Q: The target is a DUF3850 domain-containing protein from a marine sediment metagenome, and the binder is a 94-residue minibinder. What does the site look like, given these starting sequences?
Target: MNHELKTWPFYFDEVLLGLKPFEYRENDRGFQPGHTLRLREWNPDRKEYTGRNIHLLITKFWNSIPGLPENYCIMAIRFLRFWEDT
Starting binder: MSKEEKKLLKNAIEFAKYLIELLKDVEKNMNEEEQEEKVQDLQALIGVLFWLAGPEAYYKFMRKQKKDIKRSAKDYIKTLEEILEELEEELENE

Here is the predicted structure of the unmutated complex.
């Protein structure tokens, strides 16, 4: 299963550069290990997608973590590929 | 310190303690190869804790990721205990 996520340019670049090996967000889509994420770069000022994309594999998943909001989850991610829309 | 800031600090302390316990279990119960693999898997949780600890801690984490510096479970435990101590002092002292 693939999940599409809007991602602001700063965070998109962190993932692209291999600096952010995680996703931390609300558990609202049934994320599971083996699912994929498509990060779509979104410019909030221009209110448009930039056309840059990252495809990620979810390798590990945690929820109900002590000290974190109950409706949040953490995912370990592995970079698969980058592409730009044509 | 605001009420909201104290709550976030208490939450980060609880998460830090949880992570330290996980890493101690890894160090105690796994061989060297398994430890390396498990620590790599736990990078996501460690990254979130550094994120919650504040911009300075998070930037240090990112710099190590950029240099591909690998750390053992023992090294992370030491670092996280230092972060935990700082967080507990902030909560106590405002």
């Amino acid at each position: 299963m693939n999940h599409e996520l809007k991602t602001w340019p700063f965070y998109f670049d962190e993932v692209l550069l291999g600096l952010k090996p995680f996703e931390y967000r609300e558990n609202d889509r049934g994320f599971q290990p083996g699912h994929t994420l498509r990060l779509r770069e979104w410019n909030p000022d221009r209110k448009e997608y930039t056309g840059r994309n990252i495809h990620l594999l979810i390798t590990k998943f945690w929820n109900s973590i002590p000290g974190l909001p109950e409706n949040y989850c953490i995912m370990a991610i592995r970079f698969l590929r980058f592409w730009e829309d044509t | 310190m605001s009420k909201e800031e104290k709550k976030l600090l208490k939450n980060a302390i609880e998460f830090a303690k949880y992570l330290i316990e996980l890493l101690k279990d890894v160090e105690k119960n796994m061989n060297e190869e398994e430890q390396e693999e498990k620590v790599q898997d736990l990078q996501a949780l460690i990254g979130v804790l550094f994120w919650l600890a504040g911009p300075e801690a998070y930037y240090k984490f990112m710099r190590k990721q950029k240099k591909d510096i690998k750390r053992s479970a023992k090294d992370y435990i030491k670092t996280l205990e230092e972060i935990l101590e700082e967080l507990e002092e902030e909560l106590e002292n405002e």

A: The target offers a mostly greasy surface with a few charges. Its strands present Phe22, Tyr24, Trp62, Ile74 and Ala76, with Lys60 nearby. One loop, Gly18 to Pro21, lies on one side, and another, Ile65 to Leu68, on the other. Helix 1 of the binder covers the second loop, helix 2 lies over the strands, and helix 3 reaches the first loop and the target's Glu14. All structures and effects discussed here are calculated from modelled interfaces; none is measured in an experiment.

Q: Start with helix 1. What does the substitution Glu14Ile do?

A: The mutant comes out level with the baseline in the prediction, so the baseline stays. Binder Glu14 lies against target Pro66 and Gly67, and Ile14 keeps both contacts. Elsewhere, binder Tyr58 loses its hydrogen bond to the target's own Glu14, while binder Trp51 moves against that residue and Lys20. The likely reason for the tie is that this spot needs contact more than charge.

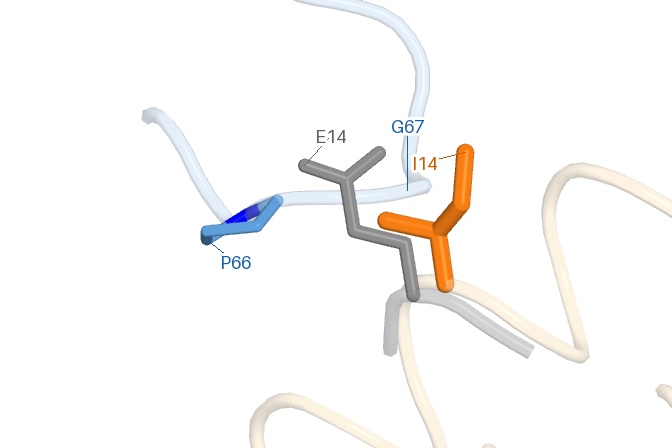
Close-up of Glu14Ile near target Pro66 and Gly67, with the old side chain in gray, the new one in orange and the target's residues in blue. Only one of the repeated predictions is pictured each time, with dashes for its possible hydrogen bonds; the text counts only contacts that most of the models share.

Q: And Ala44Pro, in the middle of helix 2?

A: It is computed to be neither favorable nor unfavorable, and the baseline is unchanged. Ala44 touches target Phe22, Trp62 and Ala76; Pro44 keeps the last two. Proline usually disturbs a helix, so a tie is notable. New contacts from binder Trp51 to target Glu14 and Lys20 may offset the losses, though that is only an inference.

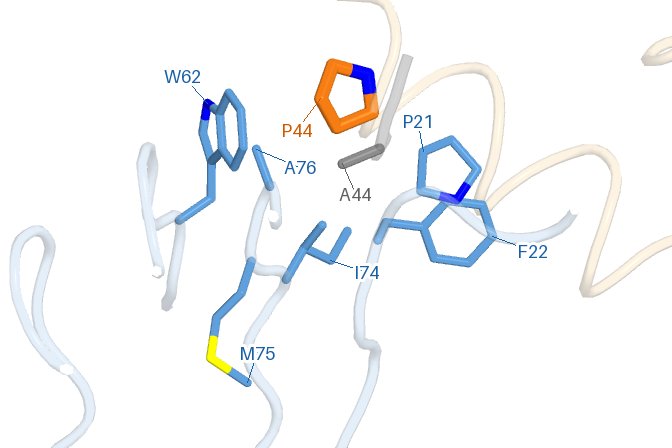
Close-up of Ala44Pro beside target Phe22, Trp62, Ile74 and Ala76.

Q: What about Gln65Leu on helix 3?

A: This mutant is expected to be a weaker binder, by a plain margin, and is not carried forward. Gln65 rests on target Leu19, whereas Leu65 holds no steady contact with the target. Binder Phe61 also leaves target Pro21. Perhaps the edge of the interface suits a polar side chain better than a greasy one.

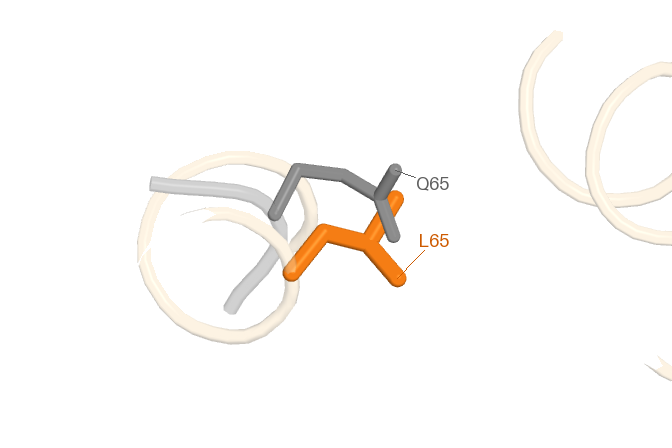
Close-up of Gln65Leu, with the old binder laid onto the new pose and no target residue near enough to be drawn.

Q: Back on helix 1, how does Tyr18Arg fare?

A: The modelled interaction gets much weaker, and the baseline stands. Tyr18 lies against target Ile65 and Pro66, but the model cannot place Arg18 with confidence. A plausible reading is that a charged, flexible chain is a poor substitute for an aromatic ring beside isoleucine and proline.

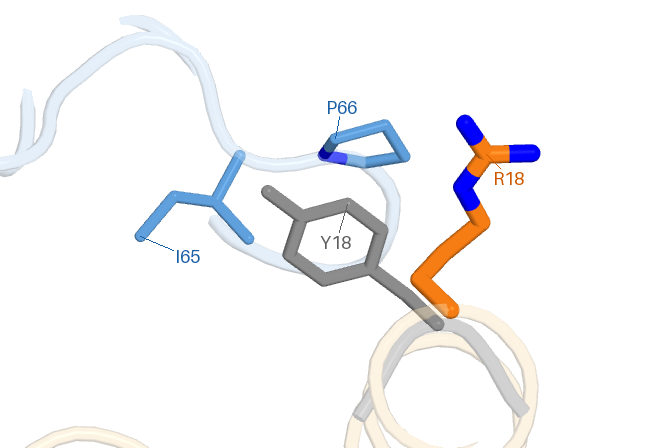
Close-up of Tyr18Arg at target Ile65 and Pro66.

Q: Now a triple mutant: Glu14Asp, Leu45Phe and Leu52Lys, the last two on helix 2.

A: It falls far behind in the prediction and is dropped. In the baseline, binder Glu14 meets target Pro66 and Gly67, Leu45 meets Trp62 and Ile74, and Leu52 only grazes Leu68. None of the three new side chains is placed confidently. Putting a charge at position 52 and a bulkier ring at 45 could both hurt, but this mutant alone cannot divide the blame.

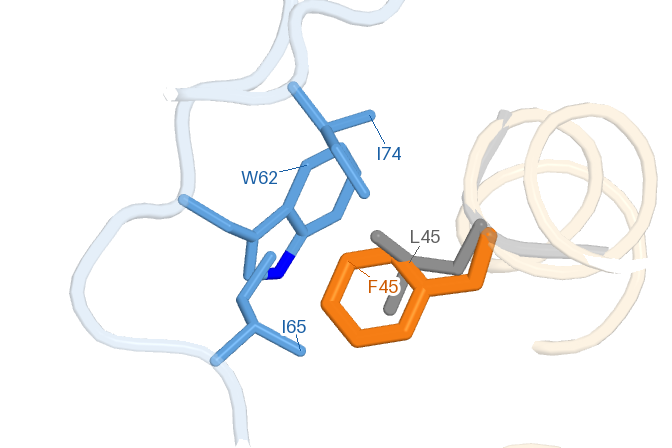
Close-up of Leu45Phe from the triple mutant, with target Trp62, Ile65 and Ile74.

Q: Another triple: Glu14Ser, Leu42Trp and Ala44Thr?

A: Computed binding is about the same as the baseline's, which remains in place. Ser14 only grazes target Pro66 and Gly67, Trp42 makes no steady contact, just as Leu42 made none, and Thr44 keeps Trp62 but loses Phe22 and Ala76. Meanwhile binder Asp41 gains Trp62 and Leu52 gains Tyr24. Those gains may balance the losses, but the separate effects stay hidden.

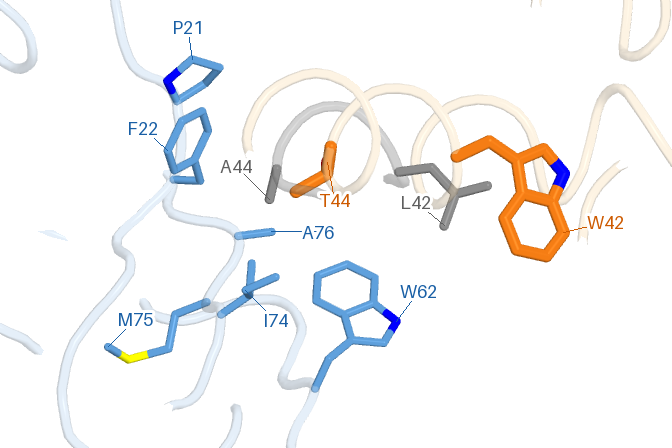
Close-up of Ala44Thr and Leu42Trp, with target Phe22, Trp62 and Ala76 among the residues drawn.

Q: What does Leu45Phe do on its own?

A: It is computed to be strongly unfavorable, so Leu45 stays. This shows that the substitution is damaging even without its earlier companions. Phe45 keeps target Trp62 and Ile74 and even adds Ile65, yet binder Asn11 loses Gly67, Phe61 loses Pro21 and Met62 loses Glu14. The larger ring may fit only at the expense of its neighbors.

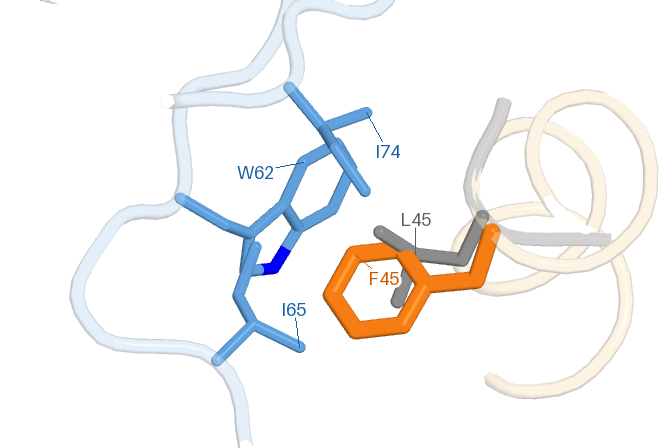
Close-up of Leu45Phe as a single substitution, with target Trp62, Ile65 and Ile74.

Q: Would a side chain of leucine's own size do better there, as in Leu45Ile?

A: The mutant comes out behind in the prediction, clearly but less severely than Leu45Phe, and the baseline holds. Ile45 also touches target Trp62, Ile65 and Ile74, so its own contacts do not explain the drop. Binder Tyr58 trades its bond to target Glu14 for one to the backbone of Leu19, and Phe61 leaves Pro21. Leucine's particular shape seems to matter here.

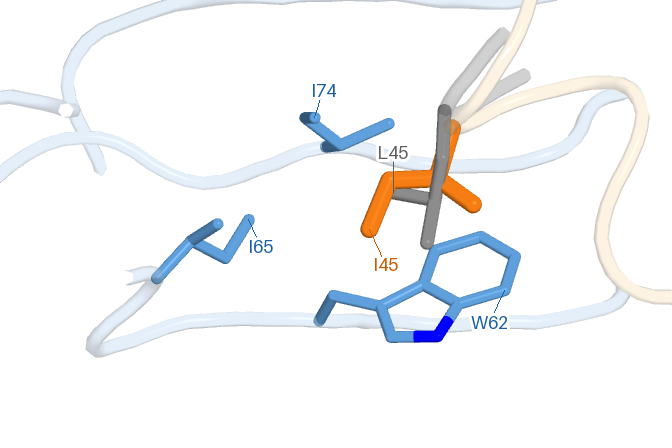
Close-up of Leu45Ile against target Trp62, Ile65 and Ile74.

Q: Returning to helix 3, what happens with Gln65Phe?

A: It is expected to be a weaker binder, and Gln65 is kept. Like Leu65, Phe65 has no steady contact with the target, so the touch on Leu19 is gone. Binder Tyr59 gains a hydrogen bond to target Glu14, but Tyr58 loses its own. Again, a greasy side chain appears to suit this edge poorly.

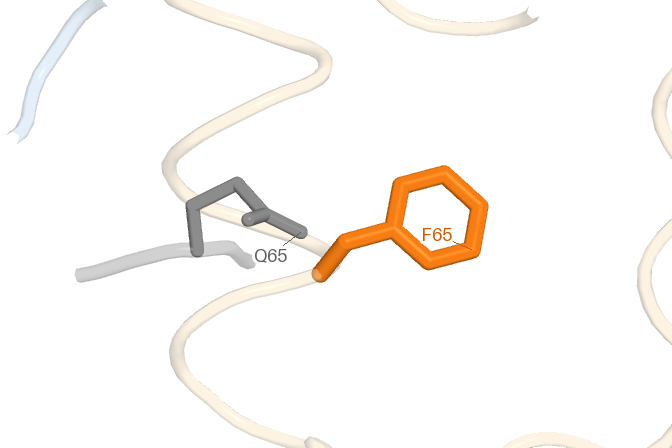
Close-up of Gln65Phe, with the old binder laid onto the new pose and no target residue near enough to be drawn.

Q: And Gly47Leu, on helix 2?

A: The mutant comes out far ahead in the prediction and becomes the new baseline. Gly47 only grazes target Phe22, while Leu47 lies against both Pro21 and Phe22. Around it, binder Trp51 reaches Lys20, Tyr58 now bonds to the backbone of Leu19, and Tyr59 takes over the hydrogen bond to target Glu14. The probable reason is that leucine supplies a greasy surface where glycine has no side chain to offer.

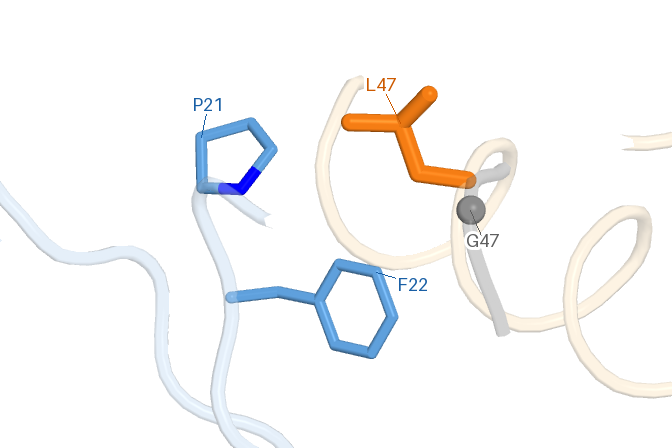
Close-up of Gly47Leu beside target Pro21 and Phe22.

Q: With Leu47 in the baseline, what does the triple mutant Gln40Asp, Met62Phe and Glu94Asn do?

A: It is computed to be favorable, by a plain margin, and all three substitutions carry forward. Positions 40 and 94 have no steady target contact before or after. Met62 lies on target Leu19, and Phe62 covers both Leu19 and Pro21. That broader aromatic contact is a reasonable explanation, but no mutant tests it separately, so the credit stays shared.

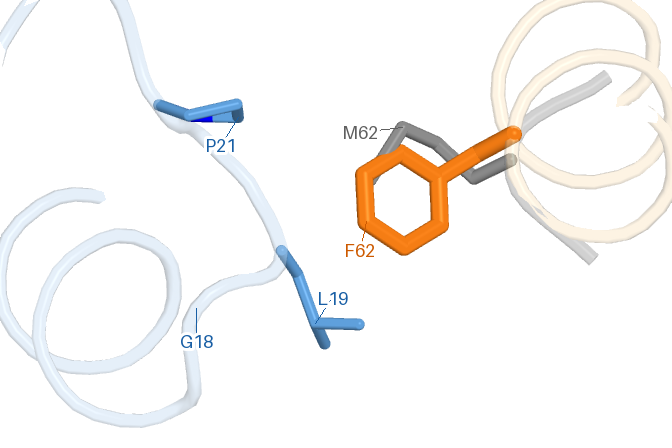
Close-up of Met62Phe from the triple mutant, with target Gly18, Leu19 and Pro21.

Q: Against this updated baseline, how do Lys6Arg, Glu14Ile and Lys67Glu fare together?

A: There is no real change in predicted strength, and the baseline is kept. Binder Glu14 now touches only target Gly67, and Ile14 adds Pro66. Positions 6 and 67 make no steady contact in either form. The extra contact at 14 brings no visible gain, in line with the earlier tie for Glu14Ile alone.

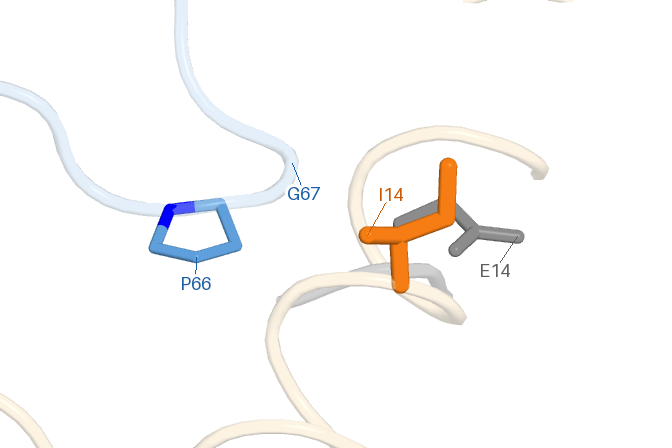
Close-up of Glu14Ile from the triple mutant, with target Pro66 and Gly67.

Q: Tyr18Phe removes only a hydroxyl group. Does that matter?

A: Yes, the modelled interaction gets weaker, and Tyr18 stays. Tyr18 now touches target Pro66, and Phe18 touches both Ile65 and Pro66, so the local contacts do not account for the loss. Farther off, binder Tyr59 no longer lies against target Glu14. Tyrosine's polar hydroxyl may be worth something here, though the contacts do not show how.

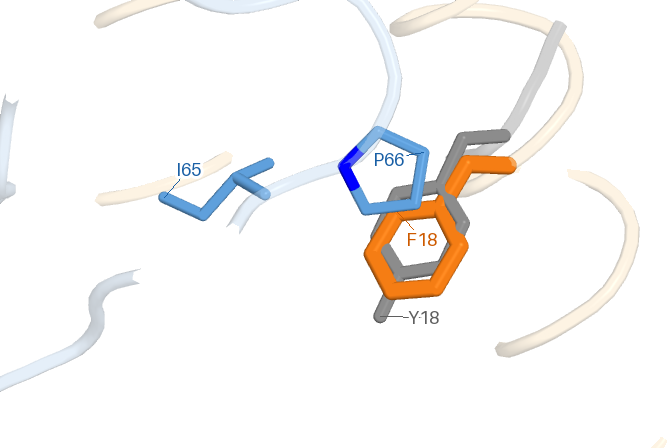
Close-up of Tyr18Phe at target Ile65 and Pro66.

Q: What about Tyr18Gly, Asp41Glu and Val48Ile together?

A: This mutant is expected to be a much weaker binder and is set aside. The baseline has Tyr18 on target Pro66, Asp41 on Lys60, and Val48 on Phe22, Tyr24 and Ile74; none of the replacements is placed confidently. Losing the whole ring at 18 is a likely contributor, but the shares of the other two are unknown.

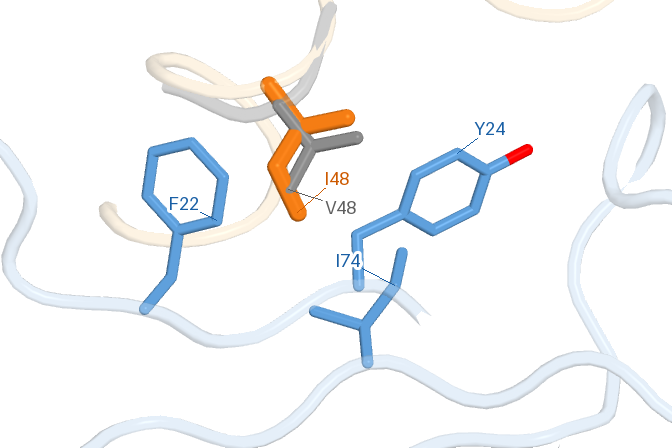
Close-up of Val48Ile from the triple mutant, with target Phe22, Tyr24 and Ile74.

Q: And Val39Ile, also on helix 2?

A: It lands level with the baseline in the prediction, and Val39 remains. Neither side chain has a steady contact with the target. Adding one small greasy group away from the interface would be expected to change little.

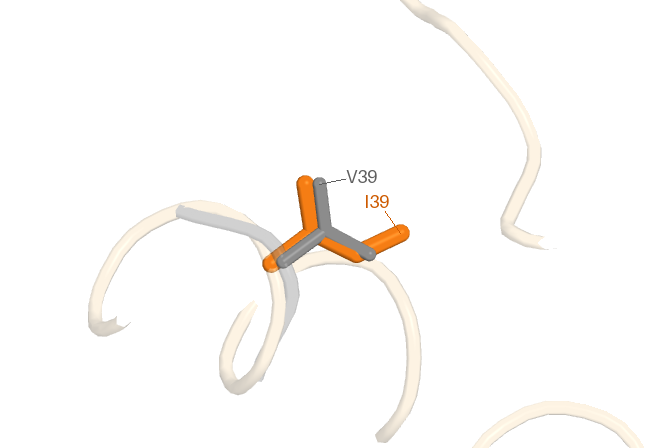
Close-up of Val39Ile, where no target residue is near enough to be drawn.

Q: Does Gln65Phe behave differently in the updated baseline?

A: It is computed to be strongly unfavorable, a larger loss than in the starting design, and Gln65 stays. Here neither Gln65 nor Phe65 holds a steady target contact, so the contacts do not explain the result. An exposed greasy ring may carry a cost of its own.

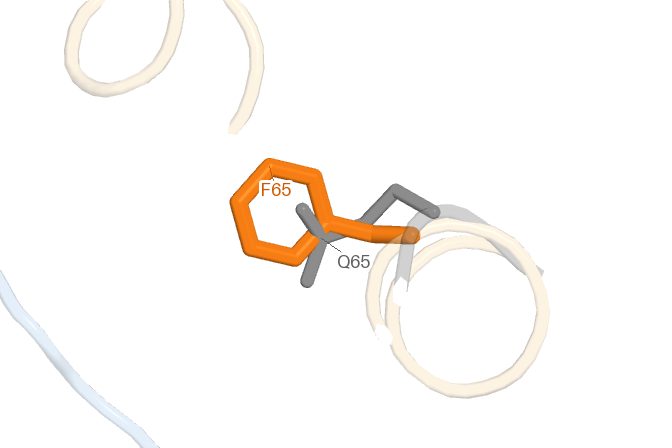
Close-up of Gln65Phe in the updated baseline, where no target residue is near enough to be drawn.

Q: Which design is the overall best, then?

A: It is the one carrying Gly47Leu, Gln40Asp, Met62Phe and Glu94Asn, and it comes out far ahead of the starting design in the prediction.
Final binder: MSKEEKKLLKNAIEFAKYLIELLKDVEKNMNEEEQEEKVDDLQALILVLFWLAGPEAYYKFFRKQKKDIKRSAKDYIKTLEEILEELEEELENN

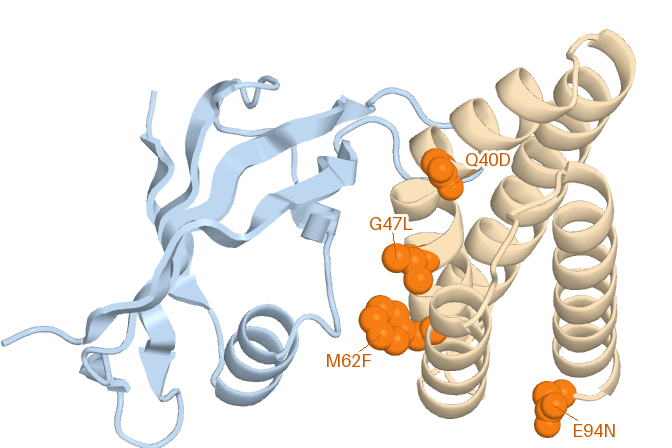
The whole final complex, with the target in pale blue, the binder in pale orange and the side chains that differ from the start as orange spheres.

Q: What does this target want from a binder?

A: The predictions favor a greasy helix 2 over the strands. Leu45 covers target Trp62 and Ile74, and both phenylalanine and isoleucine lose there. Leu47 fills the space by Pro21 and Phe22, the clearest single gain. Val48 covers Phe22, Tyr24 and Ile74, but its replacement is tried only in company. Asp41 places a negative charge near target Lys60, a sensible match that is likewise never tested alone.

On helix 1, position 18 favors tyrosine: arginine and phenylalanine both lose, and glycine does so alongside other changes. Position 14 is forgiving, since isoleucine ties, as does serine in a combination. Position 44 also tolerates change, with proline tying alone and threonine in company.

On helix 3, Tyr58 and Tyr59 supply hydrogen bonds to the backbone of target Leu19 and to target Glu14. An aromatic at 62 looks promising over Leu19 and Pro21, though its gain comes with two other substitutions. Position 65 is best left as glutamine, because leucine and phenylalanine both lose. The main things to avoid are greasy replacements at 65, a change of shape at 45 and the loss of tyrosine at 18. A new contact alone is no guarantee of a stronger predicted binder.